A protein surface that places aromatic rings beside charges of both signs poses a mixed chemical problem: a binder must cover the nonpolar groups without stripping water from charges for which it offers no partner. The site considered here, on a DUF4180 domain-containing protein, is of this kind, with tryptophan and tyrosine lying among acidic, basic and neutral polar side chains.

The target sequence is: MFTIKDFSGRKVIIGDDSGTLLTSERDVNDWISAAWDAEATLVVVPVSRLNEDFFQLSNRIAGGIIQKFVNYRSQLVVIGDISRWVAGSNALRDFVYEANKGREVWFLPDLDALAERLQQNSPS

The starting design is a minibinder of 68 residues: MTREERLSRLAAFLGGQGSRVSAEEVVRGFTPEQFDELEEEVSPLLSPAKRRVLERMRAAVRERAARQ

Co-folded model of the target and the binder:
């Protein structure tokens, strides 16, 4: 199930905290379909919808998932606490740091952080 | 143009980002074979209304190719 919200003029879909895990590029299809139905360009995935494998960069699962969102012109936002994985992997820490500077995927602690980030980028 | 670039333009148009990419610009980027390939991937993700848009774009791609 998805919630639709508007943050500073940007339409966003948000996945429920519980539900089927997003574990592969195939699983992205339901998220893209929901984003297209809502005409949303930003897709929020709670950390609870991802398994441990997403955060192991060497298996390329995250890269494949992110690339599919990019190819379908949707920005991915991962919401929640990822500190335990970042603490155990310098590669993940560096990846998250660089990703948060860009516009493809963001890792943010909560929806308030997302709202604040999007407000800074809002034309007004 | 790569397959990924063609997909991205089509997705932007279908997702309501049409002010950035026009239907004609998308259509120009495809051969009929390239469009058919991406249509198979994209069509199942679309509402019926957007599938009809995709069908019109498919026809436009084929018409343009026939003029060439």
């Amino acid at each position: 199930m998805f919630t639709i919200k508007d943050f500073s003029g940007r339409k966003v879909i948000i996945g429920d905290d519980s539900g089927t895990l997003l574990t592969s590029e195939r699983d992205v299809n339901d998220w893209i379909s929901a984003a297209w139905d809502a005409e949303a360009t930003l897709v929020v995935v709670p950390v609870s919808r991802l398994n441990e494998d997403f955060f192991q960069l060497s298996n390329r699962i995250a890269g494949g998932i992110i690339q599919k969102f990019v190819n379908y012109r949707s920005q991915l936002v991962v919401i929640g606490d990822i500190s335990r994985w970042v603490a155990g992997s310098n590669a993940l820490r560096d990846f998250v740091y660089e990703a948060n500077k860009g516009r493809e995927v963001w890792f943010l602690p909560d929806l308030d952080a997302l709202a604040e980030r999007l407000q800074q980028n809002s034309p007004s | 143009m790569t397959r990924e670039e063609r997909l991205s333009r089509l997705a932007a148009f279908l997702g309501g980002q049409g002010s950035r990419v026009s239907a004609e610009e998308v259509v120009r980027g495809f051969t009929p074979e390239q469009f058919d390939e991406l249509e198979e991937e994209v069509s199942p993700l679309l509402s019926p209304a957007k599938r009809r848009v995709l069908e019109r774009m498919r026809a436009a791609v084929r018409e343009r190719a026939a003029r060439q």

In helix 1 of the binder, L7 and A11 rest against target Y72, and S8 and A12 against target R73. In the following loop, Q17 contacts target T41 and hydrogen bonds to the backbone of target R73, whose positive charge lies near that of binder R20. From helix 3, E41 hydrogen bonds to target Y72, while L45 spans target N29, W36 and Y72. Binder V42 and L46 also meet target W36, and K50 in helix 4 forms a salt bridge with target E39.

Each step makes one or two substitutions in the best binder so far, called the reference. All structures and effects come from computational prediction of the interface, and none has been confirmed by experiment.

The first step, A to Y at position 11, decreases predicted affinity. The alanine methyl group sits against target Y72, and the variant has no reliable binding pose, which suggests too little room for an aromatic ring.

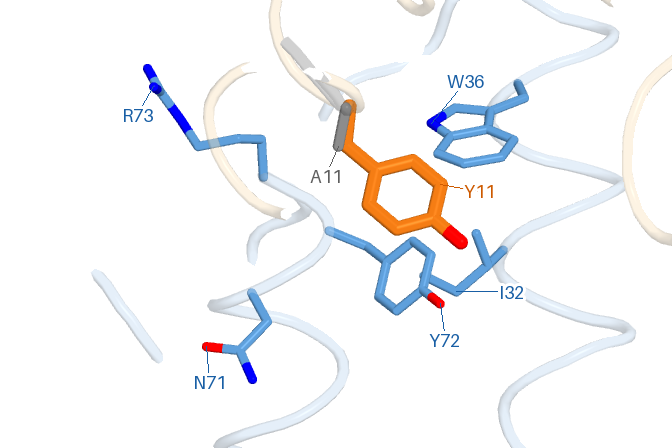
A to Y at position 11, overlaid on the reference pose, with the old side chain in gray, the new in orange and target residues including W36, Y72 and R73 in blue. Dashes in these pictures mark polar contacts in a single prediction; some don't hold up in repeat predictions, and the text doesn't count them.

Combining E to D at position 41 with L to R at position 45 is predicted to be damaging. The binder can no longer be placed with confidence. A shorter acid may miss target Y72, and arginine brings charge to where leucine covers aromatic rings, but the two effects cannot be separated.

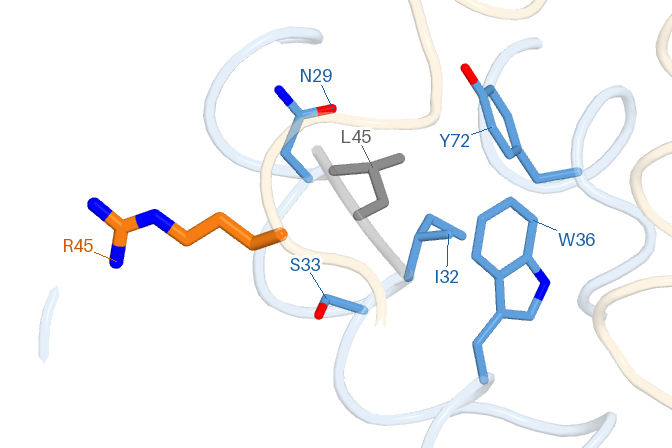
L to R at position 45, overlaid on the reference pose near target N29, W36 and Y72.

A to S at position 11 is predicted to be tolerated, with essentially no change. Serine keeps the contact with target Y72 and also touches target W36 and R73, consistent with a small side chain fitting here. Without a clear gain, the starting design remains the reference.

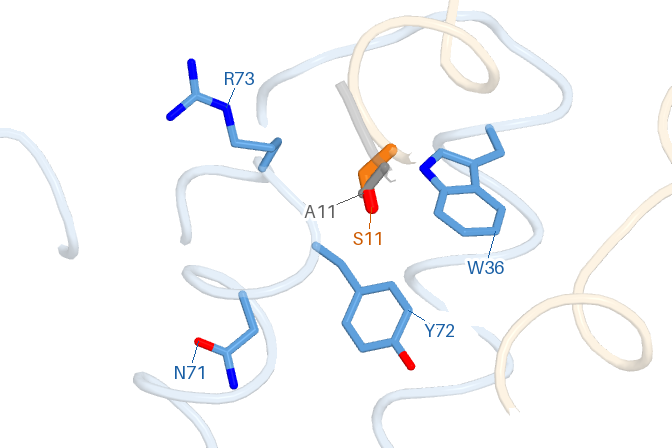
A to S at position 11, with target W36, N71, Y72 and R73.

Predicted affinity decreases when L to Y at position 7 accompanies K to L at position 50. No dependable pose emerges. Tyrosine may crowd target Y72, and leucine cannot form a salt bridge with target E39; either could be responsible.

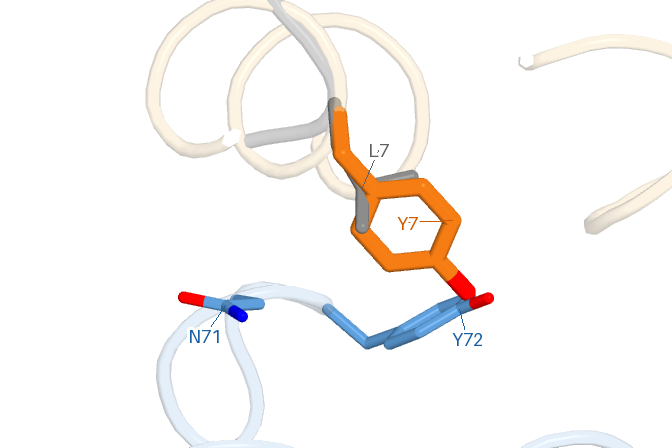
L to Y at position 7, overlaid on the reference pose beside target N71 and Y72.

With G to V at position 18 and L to Q at position 46, predicted affinity increases, and both loop substitutions enter the reference. Position 18 has no consistent target contact before or after, and glutamine only grazes target W36, against which leucine packed. Elsewhere, binder S8 gains a hydrogen bond to target R73, binder L14 meets target W36, and binder R20 is no longer close to the like charge of R73. The benefit may therefore be indirect, and belongs to the pair.

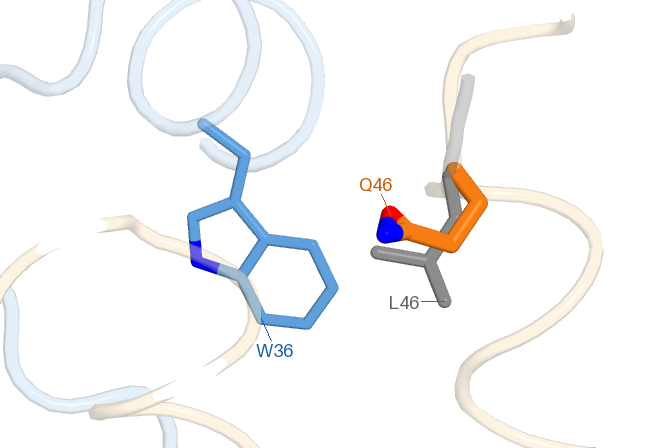
L to Q at position 46, with target W36.

A to T at position 11 together with G to L at position 16 is predicted to be strongly damaging. Binder A11 now lies among target W36, Y72 and R73, where a branched side chain may not fit. Loop residue G16 only brushes target E39, but may allow a backbone shape that leucine resists. The variant's pose is too uncertain to distinguish these explanations.

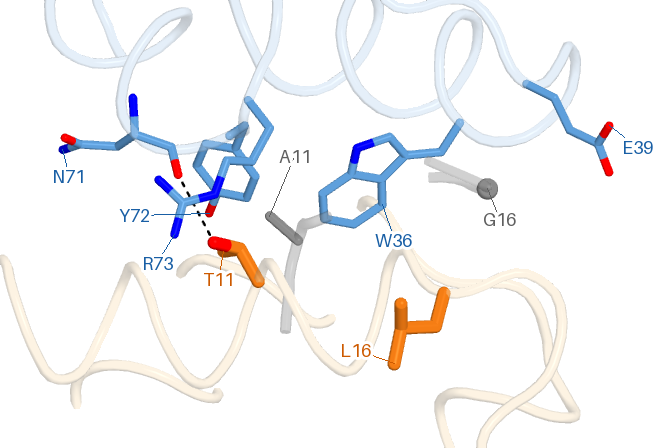
A to T at position 11 and G to L at position 16, with target W36, E39, Y72 and R73.

S to N at position 47 is predicted to be advantageous and is carried forward. The loop serine scarcely reaches target D37, whereas the longer asparagine hydrogen bonds to it. An amide donor suits a carboxylate, and this bond plausibly outweighs the loss of binder A11's contacts with target W36 and R73 and of a hydrogen bond from binder Q17 to the R73 side chain.

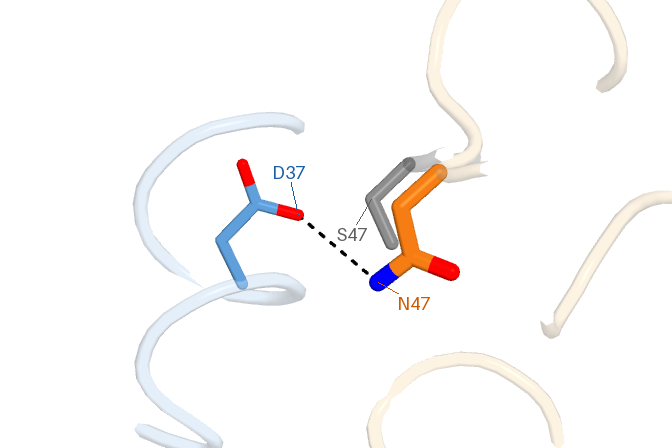
S to N at position 47, with target D37.

Pairing A to V at position 11 with E to Y at position 41 decreases predicted affinity sharply. Both original residues contact target Y72, and their bulkier replacements leave no credible pose. Crowding around that ring is a reasonable inference, though neither substitution is isolated.

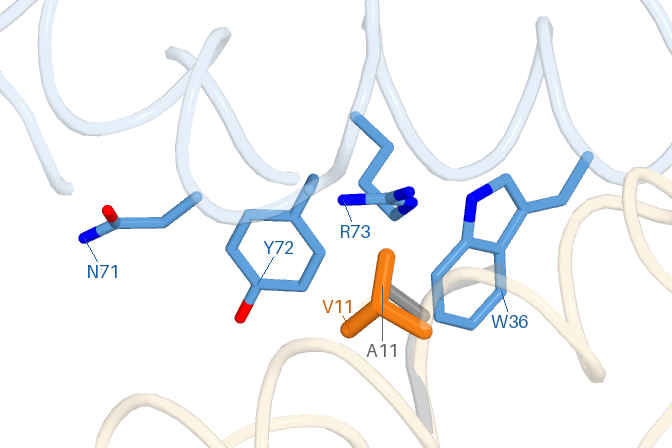
A to V at position 11, with target W36, N71, Y72 and R73.

S to E at position 8 with Q to D at position 17 is predicted to be severely damaging. In the reference, S8 hydrogen bonds to target R73, and Q17 bonds to that residue's backbone; the variant cannot be positioned reliably. Acids might seem suited to a nearby arginine, but carboxylates cannot donate hydrogen bonds, and geometry may matter more here than charge.

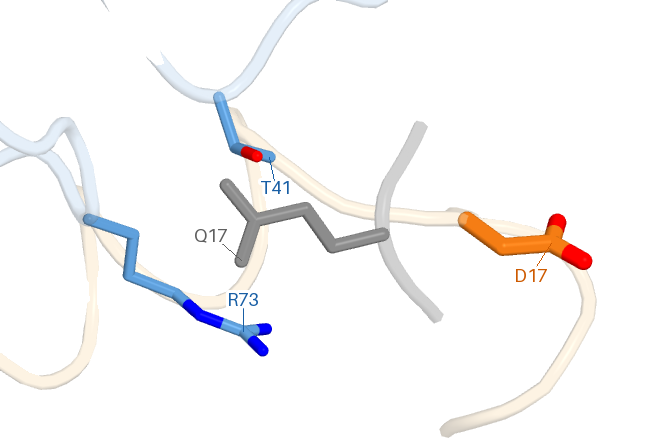
Q to D at position 17, with target T41 and R73.

Predicted affinity increases with E to R at position 41 and Q to L at position 46, making this variant the reference. Arginine gives up the hydrogen bond to target Y72 and hardly contacts it, while the restored leucine again lies against target W36. Binder S8 gains packing with target R73, and binder A11 with target W36 and R73. Better coverage of the tryptophan may contribute, but leucine was removed in an earlier favorable pair, so it cannot be credited alone.

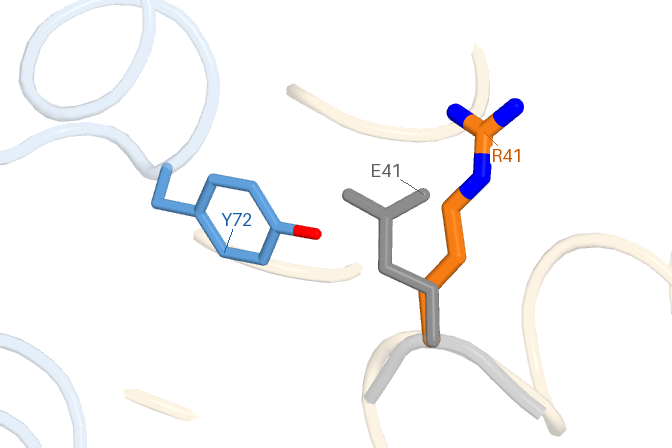
E to R at position 41, with target Y72.

L to Y at position 14 and L to W at position 46 together produce a large decrease in predicted affinity. Both leucines contact target W36, one from helix 1 and one from a loop. The modelled complex becomes uncertain, perhaps because larger, rigid rings cannot fit around the indole.

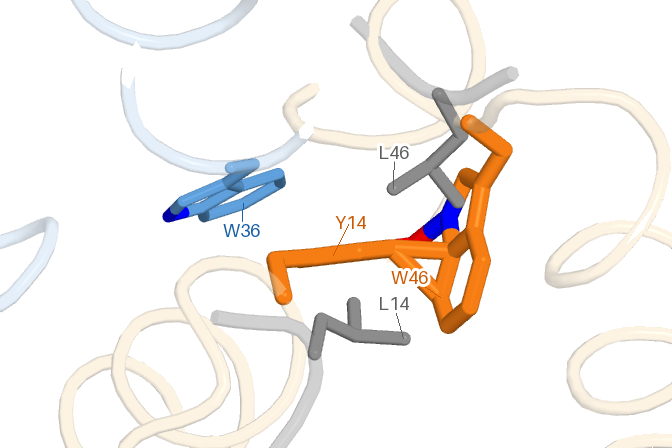
L to Y at position 14 and L to W at position 46, overlaid on the reference pose around target W36.

The combination of S to R at position 8 and G to P at position 16 is predicted to be highly damaging. Arginine bonds to target N71 in place of R73, and proline contacts target W36, E39, A40 and T41. However, binder V42 and L45 lose target W36, and binder A11 loses target R73. The new contacts appear to come at the expense of more valuable central packing.

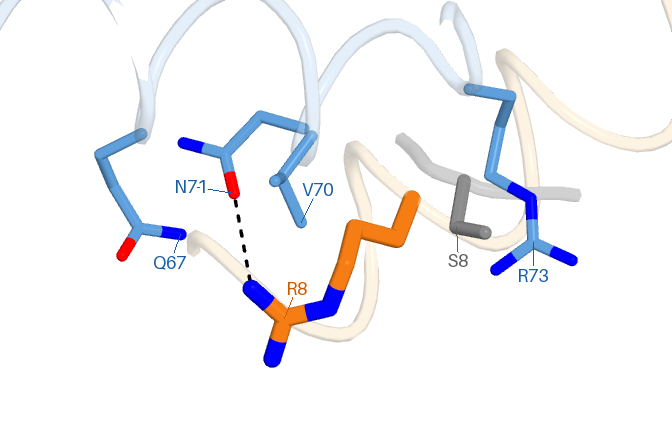
S to R at position 8, with target Q67, V70, N71 and R73.

On its own, G to R at position 15 greatly decreases predicted affinity. This helix 1 glycine lightly touches target W36 and E39. Arginine lies against W36 and hydrogen bonds to target S74 and the backbones of target A35, A40 and R73. Binder S8 and Q17 find new contacts with R73, but S8 and A11 stop packing against it, and Q17 leaves target T41. Disturbed packing and the cost of desolvating arginine may outweigh the added bonds.

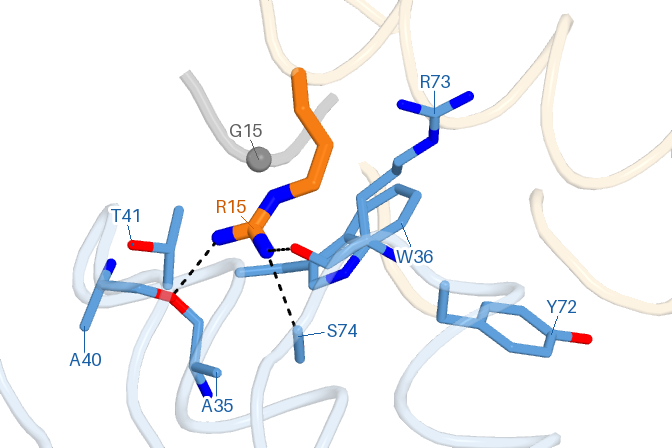
G to R at position 15, with target residues including A35, W36, A40, R73 and S74.

R to K at position 20 with E to P at position 25 is predicted to be strongly damaging. Neither position contacts the target consistently, before or after. Binder Q17 trades target T41 and the R73 backbone for target E39, while binder K50 gains a bond to the backbone of target W36. Proline may distort helix 2, but the contacts do not establish a cause.

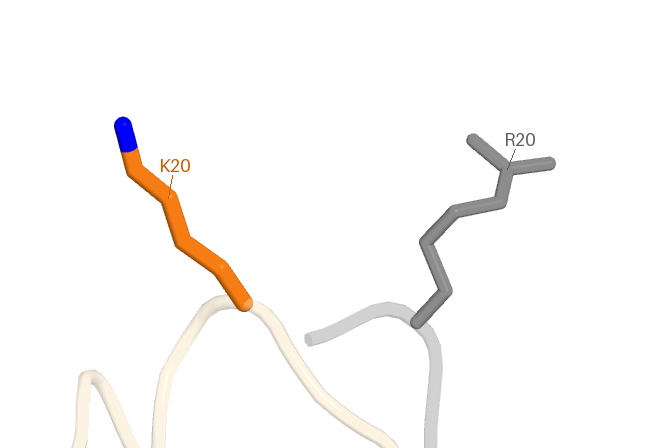
R to K at position 20, with the reference binder overlaid on the variant's pose and no target residue nearby.

When L to Y at position 14 is joined by N to Q at position 47, predicted affinity decreases steeply. No trustworthy pose remains. Tyrosine may again crowd target W36, while glutamine's extra methylene could misalign the amide that bonds to target D37.

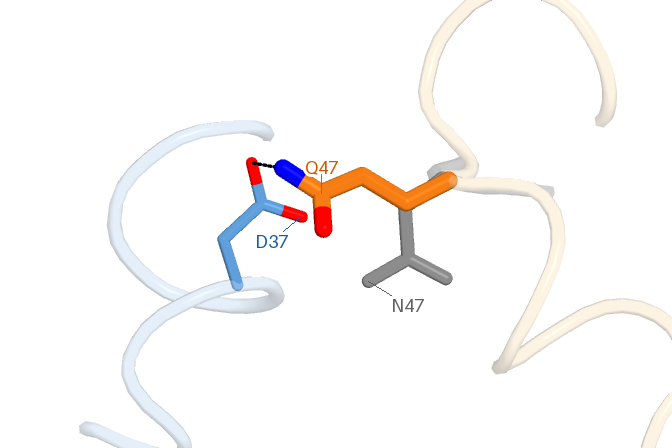
N to Q at position 47, with target D37.

K to H at position 50 is predicted to be very damaging, and leaves the binder's placement unresolved. Histidine is shorter than lysine and mostly uncharged at neutral pH, so it is probably a poor salt bridge partner for target E39. That reading also fits the earlier pair containing leucine here.

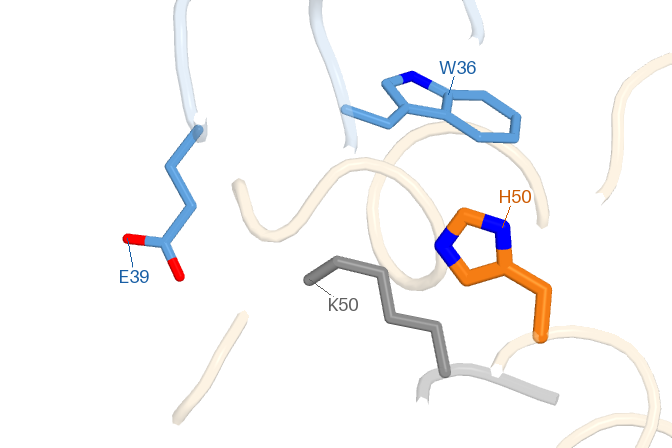
K to H at position 50, with target W36 and E39.

E to R at position 40 decreases predicted affinity by a wide margin. This helix 3 glutamate has no persistent target contact, yet the variant lacks a convincing pose. The contacts offer no explanation, although charge reversal could disturb the binder itself.

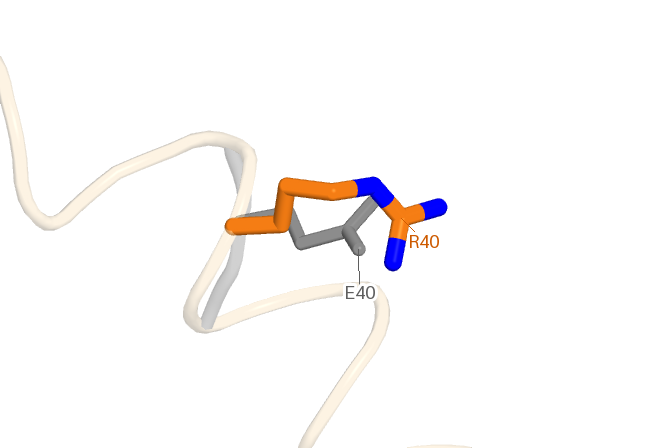
E to R at position 40, overlaid on the reference pose with no target residue nearby.

L to P at position 46 is predicted to be severely damaging. Leucine rests against target W36, and with proline the pose is poorly defined. Because glutamine was accommodated here with little contact, backbone restriction seems a likelier cause than lost packing alone.

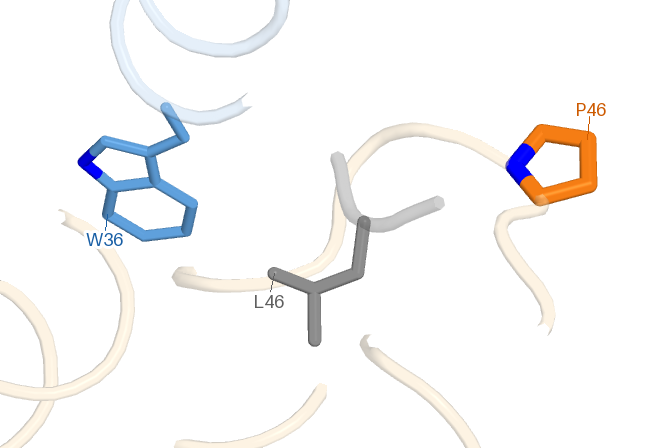
L to P at position 46, overlaid on the reference pose beside target W36.

The best design is therefore the reference established in the tenth step, with a predicted affinity far above that of the start and a confidently modelled interface. It carries G to V at position 18, E to R at position 41 and S to N at position 47, with position 46 returned to leucine.

Its sequence is: MTREERLSRLAAFLGGQVSRVSAEEVVRGFTPEQFDELEERVSPLLNPAKRRVLERMRAAVRERAARQ

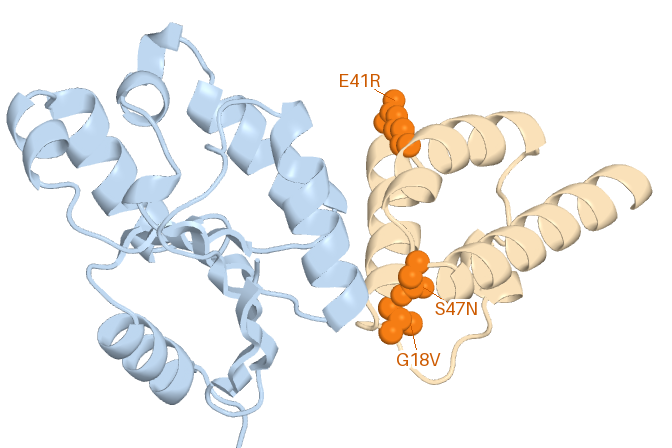
The final complex, with the target in pale blue, the binder in pale orange and side chains that differ from the start as orange spheres.

For this target, the predictions favor aliphatic packing around the aromatic pair. Binder L14, V42 and L46 cover target W36, binder L7 meets target Y72, and binder L45 spans both rings while its backbone hydrogen bonds to target S33. Position 11, set among target W36, Y72 and R73, is best kept as small as alanine or serine. The hydrogen bond from binder position 41 to target Y72 appears dispensable.

Around this center, the favored polar side chains have the reach and chemistry to match specific partners: serine at position 8 for target R73, glutamine at 17 for target T41 and R73, asparagine at 47 for target D37, and lysine at 50 for target E39. Single substitutions support the last two most directly.

The predictions also favor keeping glycine at binder position 15 and glutamate at 40, and avoiding proline at 46. Paired substitutions argue more tentatively against aromatic replacements for the interface leucines, charge at 45, acids at 8 and 17, replacing the glycine at 16, and proline in helix 2. Additional contacts are not expected to help when they displace the existing packing on target W36 and R73.